Designing a minibinder against a bacterial thioesterase

A histidine flanked in sequence by two methionines marks the middle of the binding site on this target, a thioesterase from Alphaproteobacteria. It sits on a strand, with helices and loops nearby. All structures and outcomes here are computed from models of the interface, not measured.

Target sequence: MMGHMNIQFYGSCVSKAMKHMFSTIGFTPDFVKKVQKGFAAVDQQTKFCGELLAGDIMHMESAVIDYTSKSLTIHHRLINSATGALSYETKVTALHFDMKARKAIAFDEETLKVLQSVKIQEIAA

Starting binder sequence: MDLERILETLERLSNKNVVKFGMVELNGKVYEFGAERISDDKARRRFRERARRFFRRVAEALEA

Predicted starting complex, target first:
């Protein structure tokens, strides 16, 4: 029995991918909890390119494609692993955020150096 | 399931500094494996072997 993946499924995939990406720049869940500084998504540009079915094997490709003193933008591509077809892609901009003060804050120098070292133009098609 | 084709697709290098992880939906649950920055052949081979091991266990579980 075959069913299509719904829009909430794609959102859950992006949530997992964002968590992984934050961790790659030092913002693991434990670190965020300890320091009370994390991220708030403020913009998302999405393209639906093809369906995924229940039981499909898939993979996410994610990369930092831009940043400012207080924000970063991540490109995510969700791919059907059996066919190689692009199913969904999105570019999410998130603010670096102080959870106590409830405002956007600048990245520290160590984080900016990581962002500079990993940033790419965009993930190639 | 054509495991070798799936593995070739999963391990393809797109760009330097791209992070990959895999997923499959089974019985209403989403299982993920391996988040890794795929930047060279060594990282690619590690990711591929984790994927192969994961899919082998999934196949065994479904046949049990």
């Amino acid at each position: 029995m075959m069913g299509h993946m719904n829009i909430q499924f794609y959102g859950s995939c992006v949530s997992k991918a964002m968590k992984h990406m934050f961790s790659t720049i030092g913002f693991t869940p434990d670190f965020v909890k300890k320091v009370q500084k994390g991220f708030a998504a403020v913009d998302q540009q999405t393209k639906f390119c093809g369906e995924l079915l229940a039981g499909d094997i898939m993979h996410m490709e994610s990369a930092v494609i831009d940043y400012t003193s207080k924000s970063l933008t991540i490109h995510h591509r969700l791919i059907n692993s059996a066919t190689g077809a692009l199913s969904y892609e999105t570019k999410v901009t998130a603010l670096h955020f102080d959870m106590k003060a409830r405002k956007a804050i600048a990245f520290d120098e160590e984080t900016l150096k990581v962002l500079q070292s990993v940033k790419i133009q965009e993930i190639a098609a | 399931m054509d495991l070798e084709r799936i593995l070739e697709t999963l391990e393809r290098l797109s760009n330097k500094n791209v992070v990959k992880f895999g997923m499959v939906e089974l019985n209403g649950k989403v299982y993920e494996f391996g988040a890794e920055r795929i930047s060279d052949d060594k990282a690619r081979r590690r990711f591929r072997e984790r994927a192969r091991r994961f899919f082998r266990r999934v196949a065994e579980a479904l046949e049990a």

Substitutions are always in the binder. Each design is built on and compared with the incumbent, the best design so far, which is initially the starting binder.

1. Q: What do L10P in the first helix and F21Y in the first strand do? A: They are predicted to impair binding severely, so the incumbent stays. Binder Leu10 rests on target His59 and Ser81, and Phe21 on target Lys16, Ala17, His20 and Met60. The variant has no reliable pose to inspect, although proline may disrupt the helix.

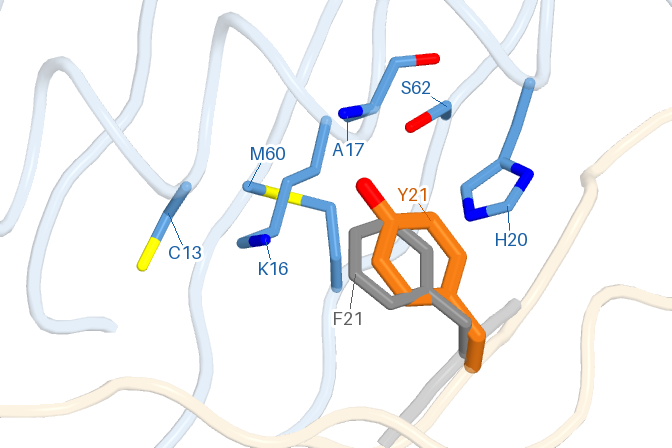
F21Y is shown near target Lys16, His20 and Met60, with the old side chain gray, the new one orange and target residues blue. The close-ups each come from a single predicted structure, whose polar contacts are dashed; a bond that most other predictions lack is treated as absent in the text.

2. Q: How does the binder fare with N17I, M23Y and E32L in its strands? A: Predicted binding is greatly reduced, and the design is dropped. Binder Asn17 hydrogen-bonds to the target's Ser117 backbone and Glu32 to its His20, while Met23 touches its Cys13 and Met58. Isoleucine and leucine side chains cannot make such bonds, but the variant's placement is too uncertain to assign blame.

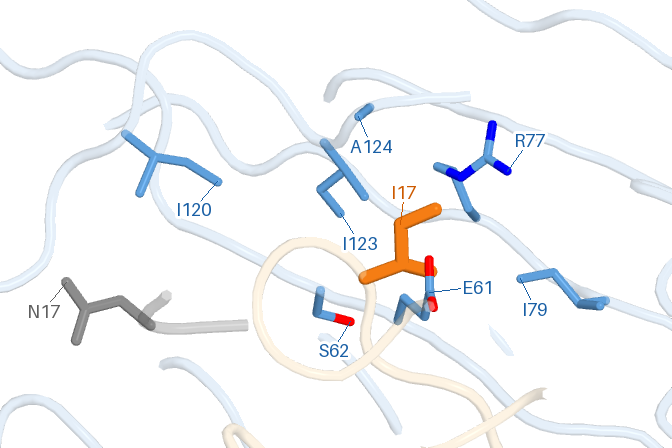
N17I is overlaid on the earlier pose, near target Glu61, Ile120 and Ile123.

3. Q: What follows from N17Q and E25Y in the first strand? A: The pair is expected to hurt and is set aside. Glutamine lengthens the amide that reaches target Ser117, and tyrosine puts a ring where Glu25 touches target Met5. No dependable pose shows which matters.

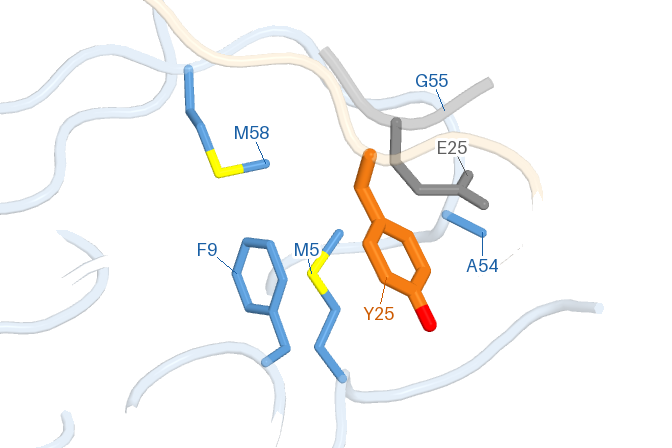
E25Y is shown near target Met5, Phe9 and Gly55.

4. Q: And V19I with M23Q, along the same strand? A: Predicted binding falls sharply, leaving the incumbent in place. Binder Val19 and Met23 pair through their backbones with target Ser62 and Met58. Glutamine may suit the greasy surroundings of Met58 poorly, though the model cannot place this variant with confidence.

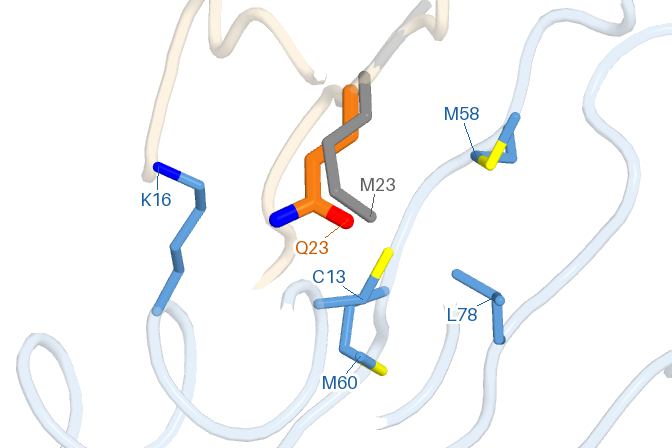
M23Q is shown near target Cys13, Met58 and Met60.

5. Q: What comes of K16Y in a loop and R37M in the third strand? A: Predicted binding is improved, and this becomes the incumbent. Binder Lys16 has no stable contact, and Tyr16 only grazes target Ile120. Met37 keeps the arginine's contact with target Val118 and adds Thr24. An uncharged chain plausibly suits that patch, but the substitutions are not tested separately.

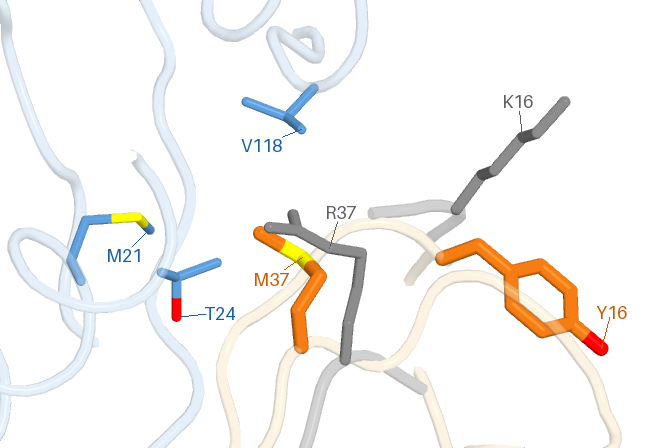
R37M and K16Y are shown with target Met21, Thr24 and Val118.

6. Q: What about L10T, V24L and E32H together? A: Predicted binding is essentially unchanged, so none is kept. Binder Thr10 hydrogen-bonds to target Ser81, and Leu24 reaches target Gly55 as well as Ile57. His32 gives up the bond to target His20 and leans on Lys16. Gains and losses may cancel.

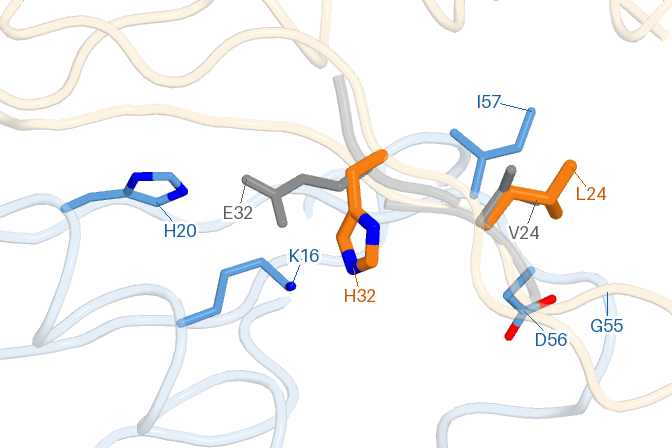
V24L and E32H are shown with target Lys16, His20, Gly55 and Ile57.

7. Q: How do T9N in the first helix and V19L in the first strand fare? A: They are predicted to improve binding, and both carry forward. Where Thr9 simply rests on target Ser81, Asn9 hydrogen-bonds to the backbone of target Ser81 and Ala82, and its own backbone bonds to target His59. Binder Leu19 keeps the strand pairing and Met21 contact, trading target Thr24 for packing on His20 and Ser62. Either closer fit could explain the gain.

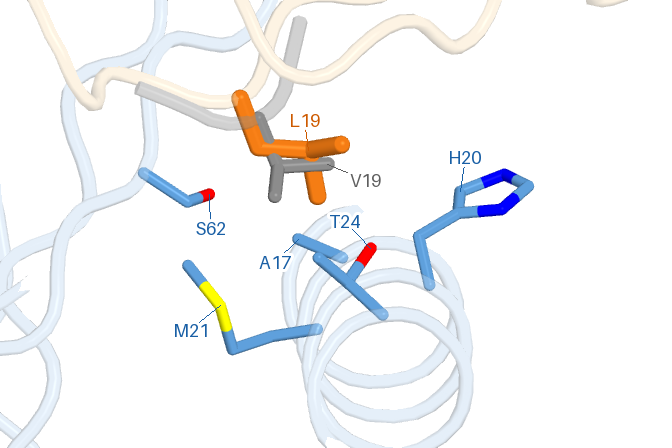
V19L is shown near target His20, Met21, Thr24 and Ser62.

8. Q: What happens with I6L in the first helix and F21S in the first strand? A: Predicted binding is reduced, and the incumbent holds. Binder Leu6 touches target Ile57, Ser81 and Ala82, just as isoleucine does. Ser21 keeps the backbone bond to target Met60 but loses the ring's packing. That loss is visible, yet the altered shape at position 6 could also be responsible.

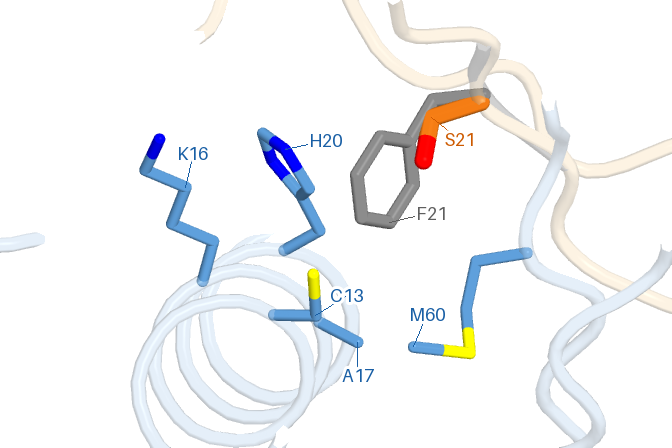
F21S is shown near target Lys16, Ala17, His20 and Met60.

9. Q: What do the strand neighbors L19E and K20A do? A: They are expected to hurt badly and are discarded. Binder Glu19 gains a hydrogen bond to target Thr24 but leaves Met21, while Ala20 loses the lysine's salt bridge to target Glu61. Adding an acid while removing a base probably suits this stretch poorly.

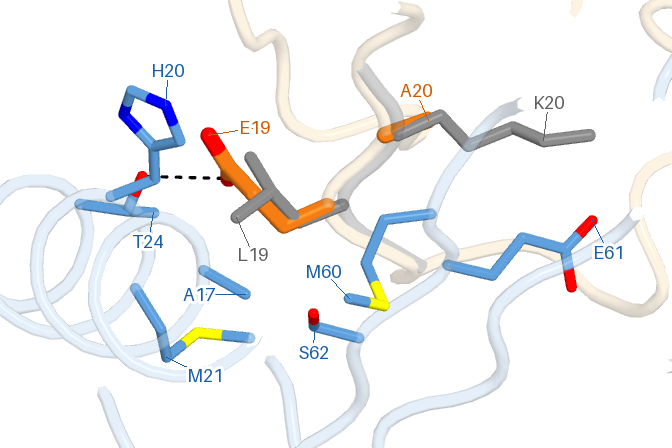
L19E and K20A are shown with target Met21, Thr24 and Glu61.

10. Q: What is the effect of R5M, V18I and K20G? A: Predicted binding drops steeply, so the incumbent remains. Binder Arg5, in the first helix, bonds to the target's Ala82 backbone, and Val18 touches target Glu61 and Ile123. Glycine removes the Lys20 salt bridge and may loosen the strand, but no trustworthy pose confirms a cause.

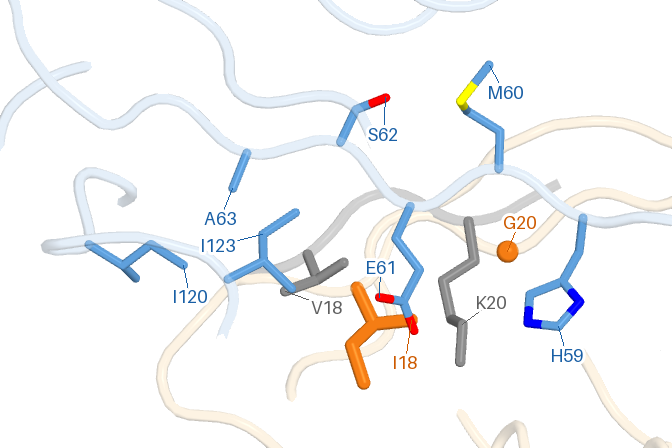
V18I and K20G are overlaid on the earlier pose, near target Glu61 and Ile123.

11. Q: How does F21S fare alongside L10M and the loop substitution A35P? A: The combination is predicted to improve binding and becomes the incumbent. Binder Met10 keeps target His59 and Ser81, Pro35 keeps target His20, and Ser21 again retains only its backbone bond. These contacts do not explain the gain, though proline may stiffen the loop. The Phe21 ring is evidently dispensable in this setting.

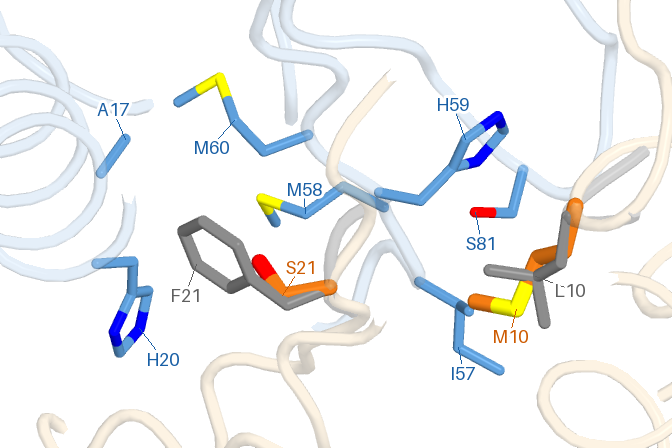
F21S and L10M are shown with target His20, His59, Met60 and Ser81.

12. Q: What results from V24A and V30T in the first and second strands? A: They are expected to hurt, and the design is not kept. Binder Ala24 still touches target Ile57, with less side chain to offer, and Thr30 loses the valine's contact with target Phe9. Thinner hydrophobic packing is a possible cause.

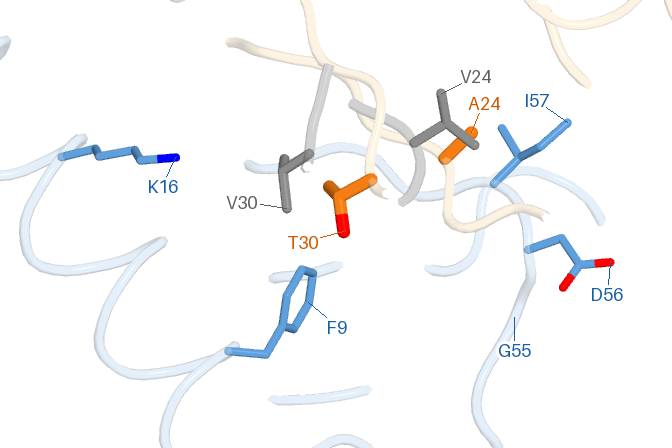
V24A and V30T are shown with target Phe9, Lys16 and Ile57.

13. Q: What about M10Y in the first helix with G22N in the first strand? A: Predicted binding is much reduced, and the incumbent stands. Binder Tyr10 keeps target His59 but loses Ser81, and Asn9 also loses its bond to that histidine. Asn22, like glycine, only brushes target Met58 and His59. Extra bulk may crowd this region.

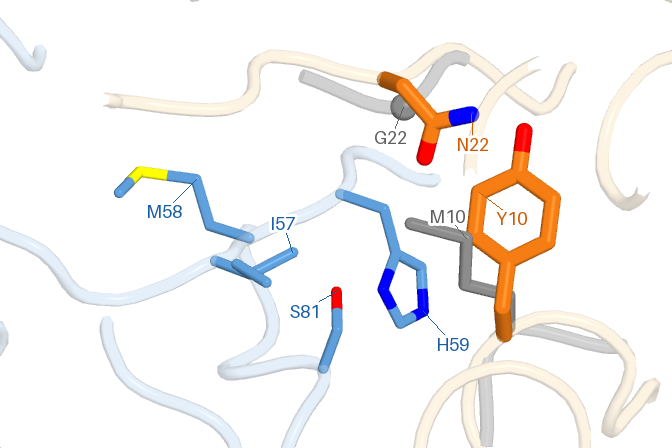
M10Y and G22N are shown with target Met58, His59 and Ser81.

14. Q: Where do N9S and M23F lead? A: They are predicted to impair binding and are left behind. Binder Phe23 extends its packing beyond target Met58 to Phe9, Cys13 and Leu78. The shorter Ser9 still bonds to target Ser81 but loses His59, Ala82 and Gly84. Those losses may outweigh the ring's contacts, or the ring may itself fit poorly.

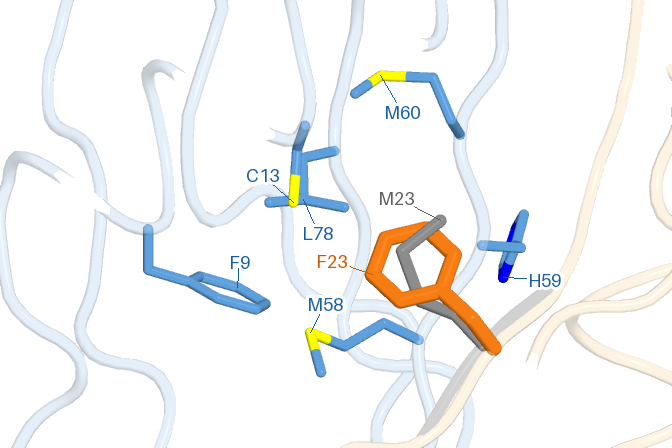
M23F is shown near target Phe9, Cys13, Met58 and Leu78.

15. Q: What do L19Y and V24T do to the first strand? A: A large loss of binding is predicted, so neither is adopted. Binder Tyr19 adds target Ala17 but loses the backbone pairing with Ser62, despite another hydrogen bond to it. Thr24 leaves target Ile57 and bonds to the backbone of Gly55 and Asp56. The new polar contacts apparently fail to repay the lost pairing and packing.

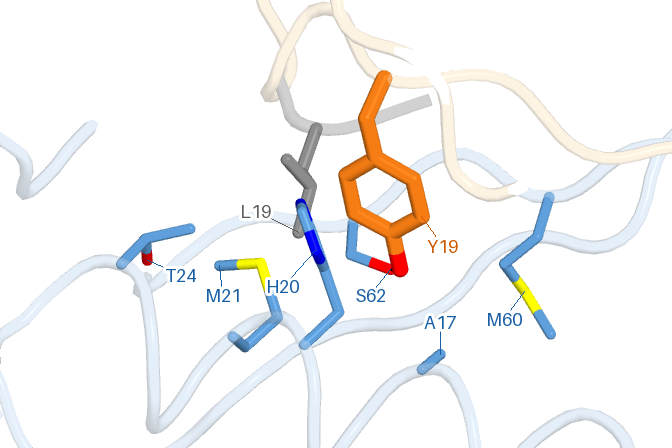
L19Y is shown near target Ala17, His20, Met21 and Ser62.

16. Q: How does V30T fare with E25V in the first strand and F55L in the second helix? A: Predicted binding is improved, making this the incumbent. Binder Val25 loses target Met5 but keeps its backbone bond to Gly55, and Leu55 stays on target Ile57. Thr30 again leaves target Phe9, which binder Met23 now touches. Binder Glu32 trades target His20 for a salt bridge to Lys16. Valine's preference for strands may contribute, but no substitution can be credited alone.

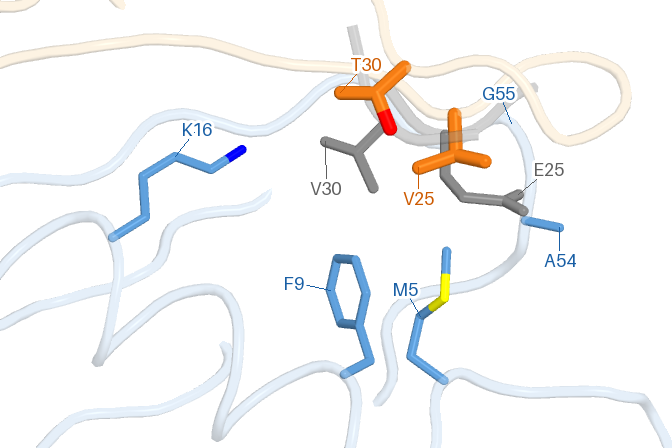
E25V and V30T are shown with target Met5, Phe9, Lys16 and Gly55.

17. Q: What follows from M10Y, N17D and G22H? A: They are expected to hurt greatly, and the incumbent is retained. Rings replace the binder's Met10 and Gly22 near target His59, and aspartate lacks the amide with which Asn17 can donate a bond to the target's Ser117 backbone. With no credible pose, these remain only possible causes.

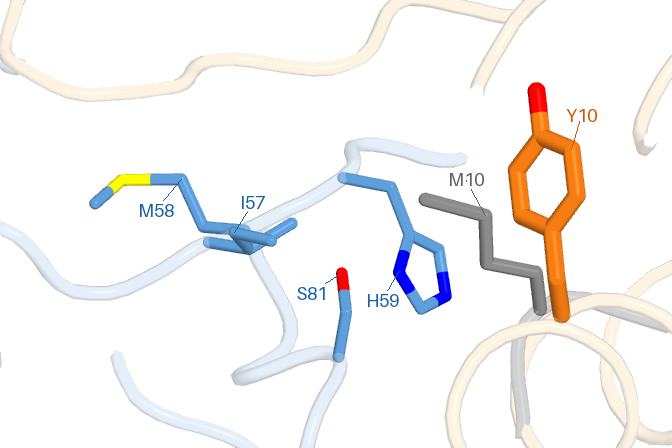
M10Y is shown near target Ile57, His59 and Ser81.

18. Q: And M10F with L19V? A: Predicted binding is reduced, so the pair is dropped. Binder Phe10 adds target Ile57 to His59 and Ser81, while Val19 keeps the strand pairing but no longer packs against target Ser62. Valine may be too short, or the ring too rigid.

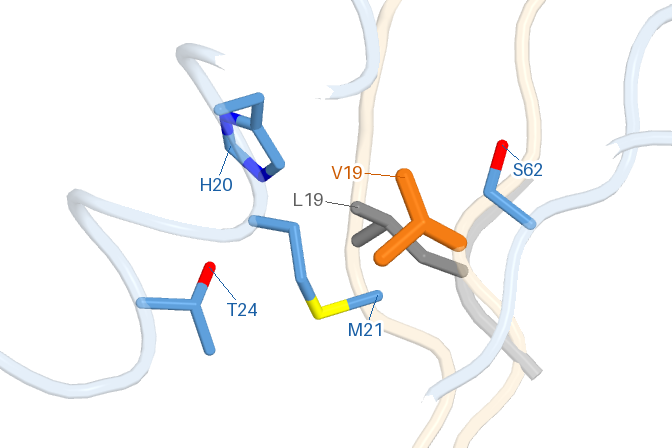
L19V is shown near target His20, Met21 and Ser62.

19. Q: What comes of L19N, S21Y and L26N, all in the first strand? A: They are predicted to impair binding heavily and are not carried forward. Binder Asn19 loses packing on target His20 and Ser62, and Asn26 loses a faint contact with target Gly55. Tyr21 recovers the contacts phenylalanine once made, apparently without compensating for these changes.

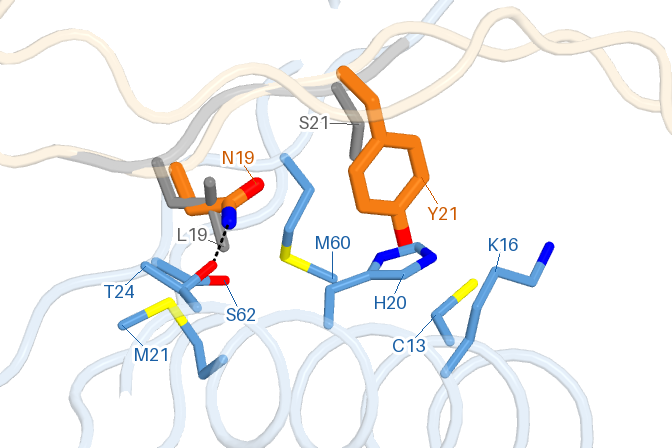
L19N and S21Y are shown with target Lys16, His20, Met21, Met60 and Ser62.

Design 16 is the best overall, with a confidently modelled interface and predicted binding far better than the start. It carries T9N, L10M, K16Y, V19L, F21S, E25V, V30T, A35P, R37M and F55L.

Final binder sequence: MDLERILENMERLSNYNVLKSGMVVLNGKTYEFGPEMISDDKARRRFRERARRFLRRVAEALEA

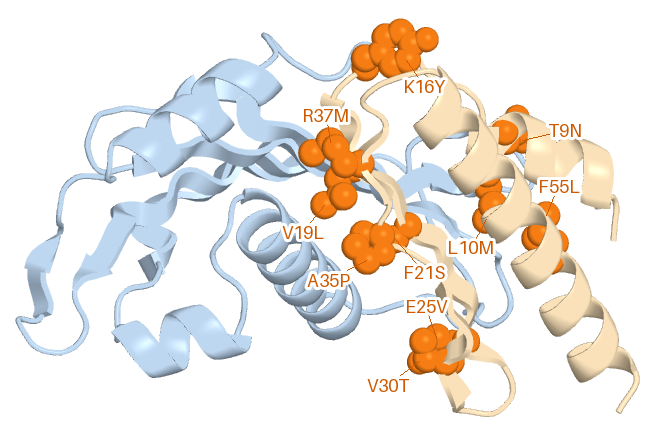
The final complex shows the target in pale blue and the binder in pale orange, with side chains that differ from the start as orange spheres.

The predictions favor a binder strand whose positions 19, 21, 23 and 25 pair through their backbones with target Ser62, Met60, Met58 and Gly55. Along it, they favor leucine at 19 against target His20 and Met21, lysine at 20 opposite target Glu61, methionine at 23 by target Phe9, and valine or perhaps leucine at 24 on target Ile57. Serine can suffice at 21.

Around that strand, the favored binder has Asn9 bonding to the target's Ser81 and Ala82 backbone, Met10 on target His59, Asn17 bonding to target Ser117, Glu32 near target Lys16, and Met37 on target Met21 and Thr24.

The predictions disfavor designs with proline or aromatic rings at binder position 10, polar or aromatic residues at 19, larger residues at 22, or replacements for Asn17, Lys20 or Met23. Because substitutions always come in groups, these are tendencies of combinations rather than isolated effects.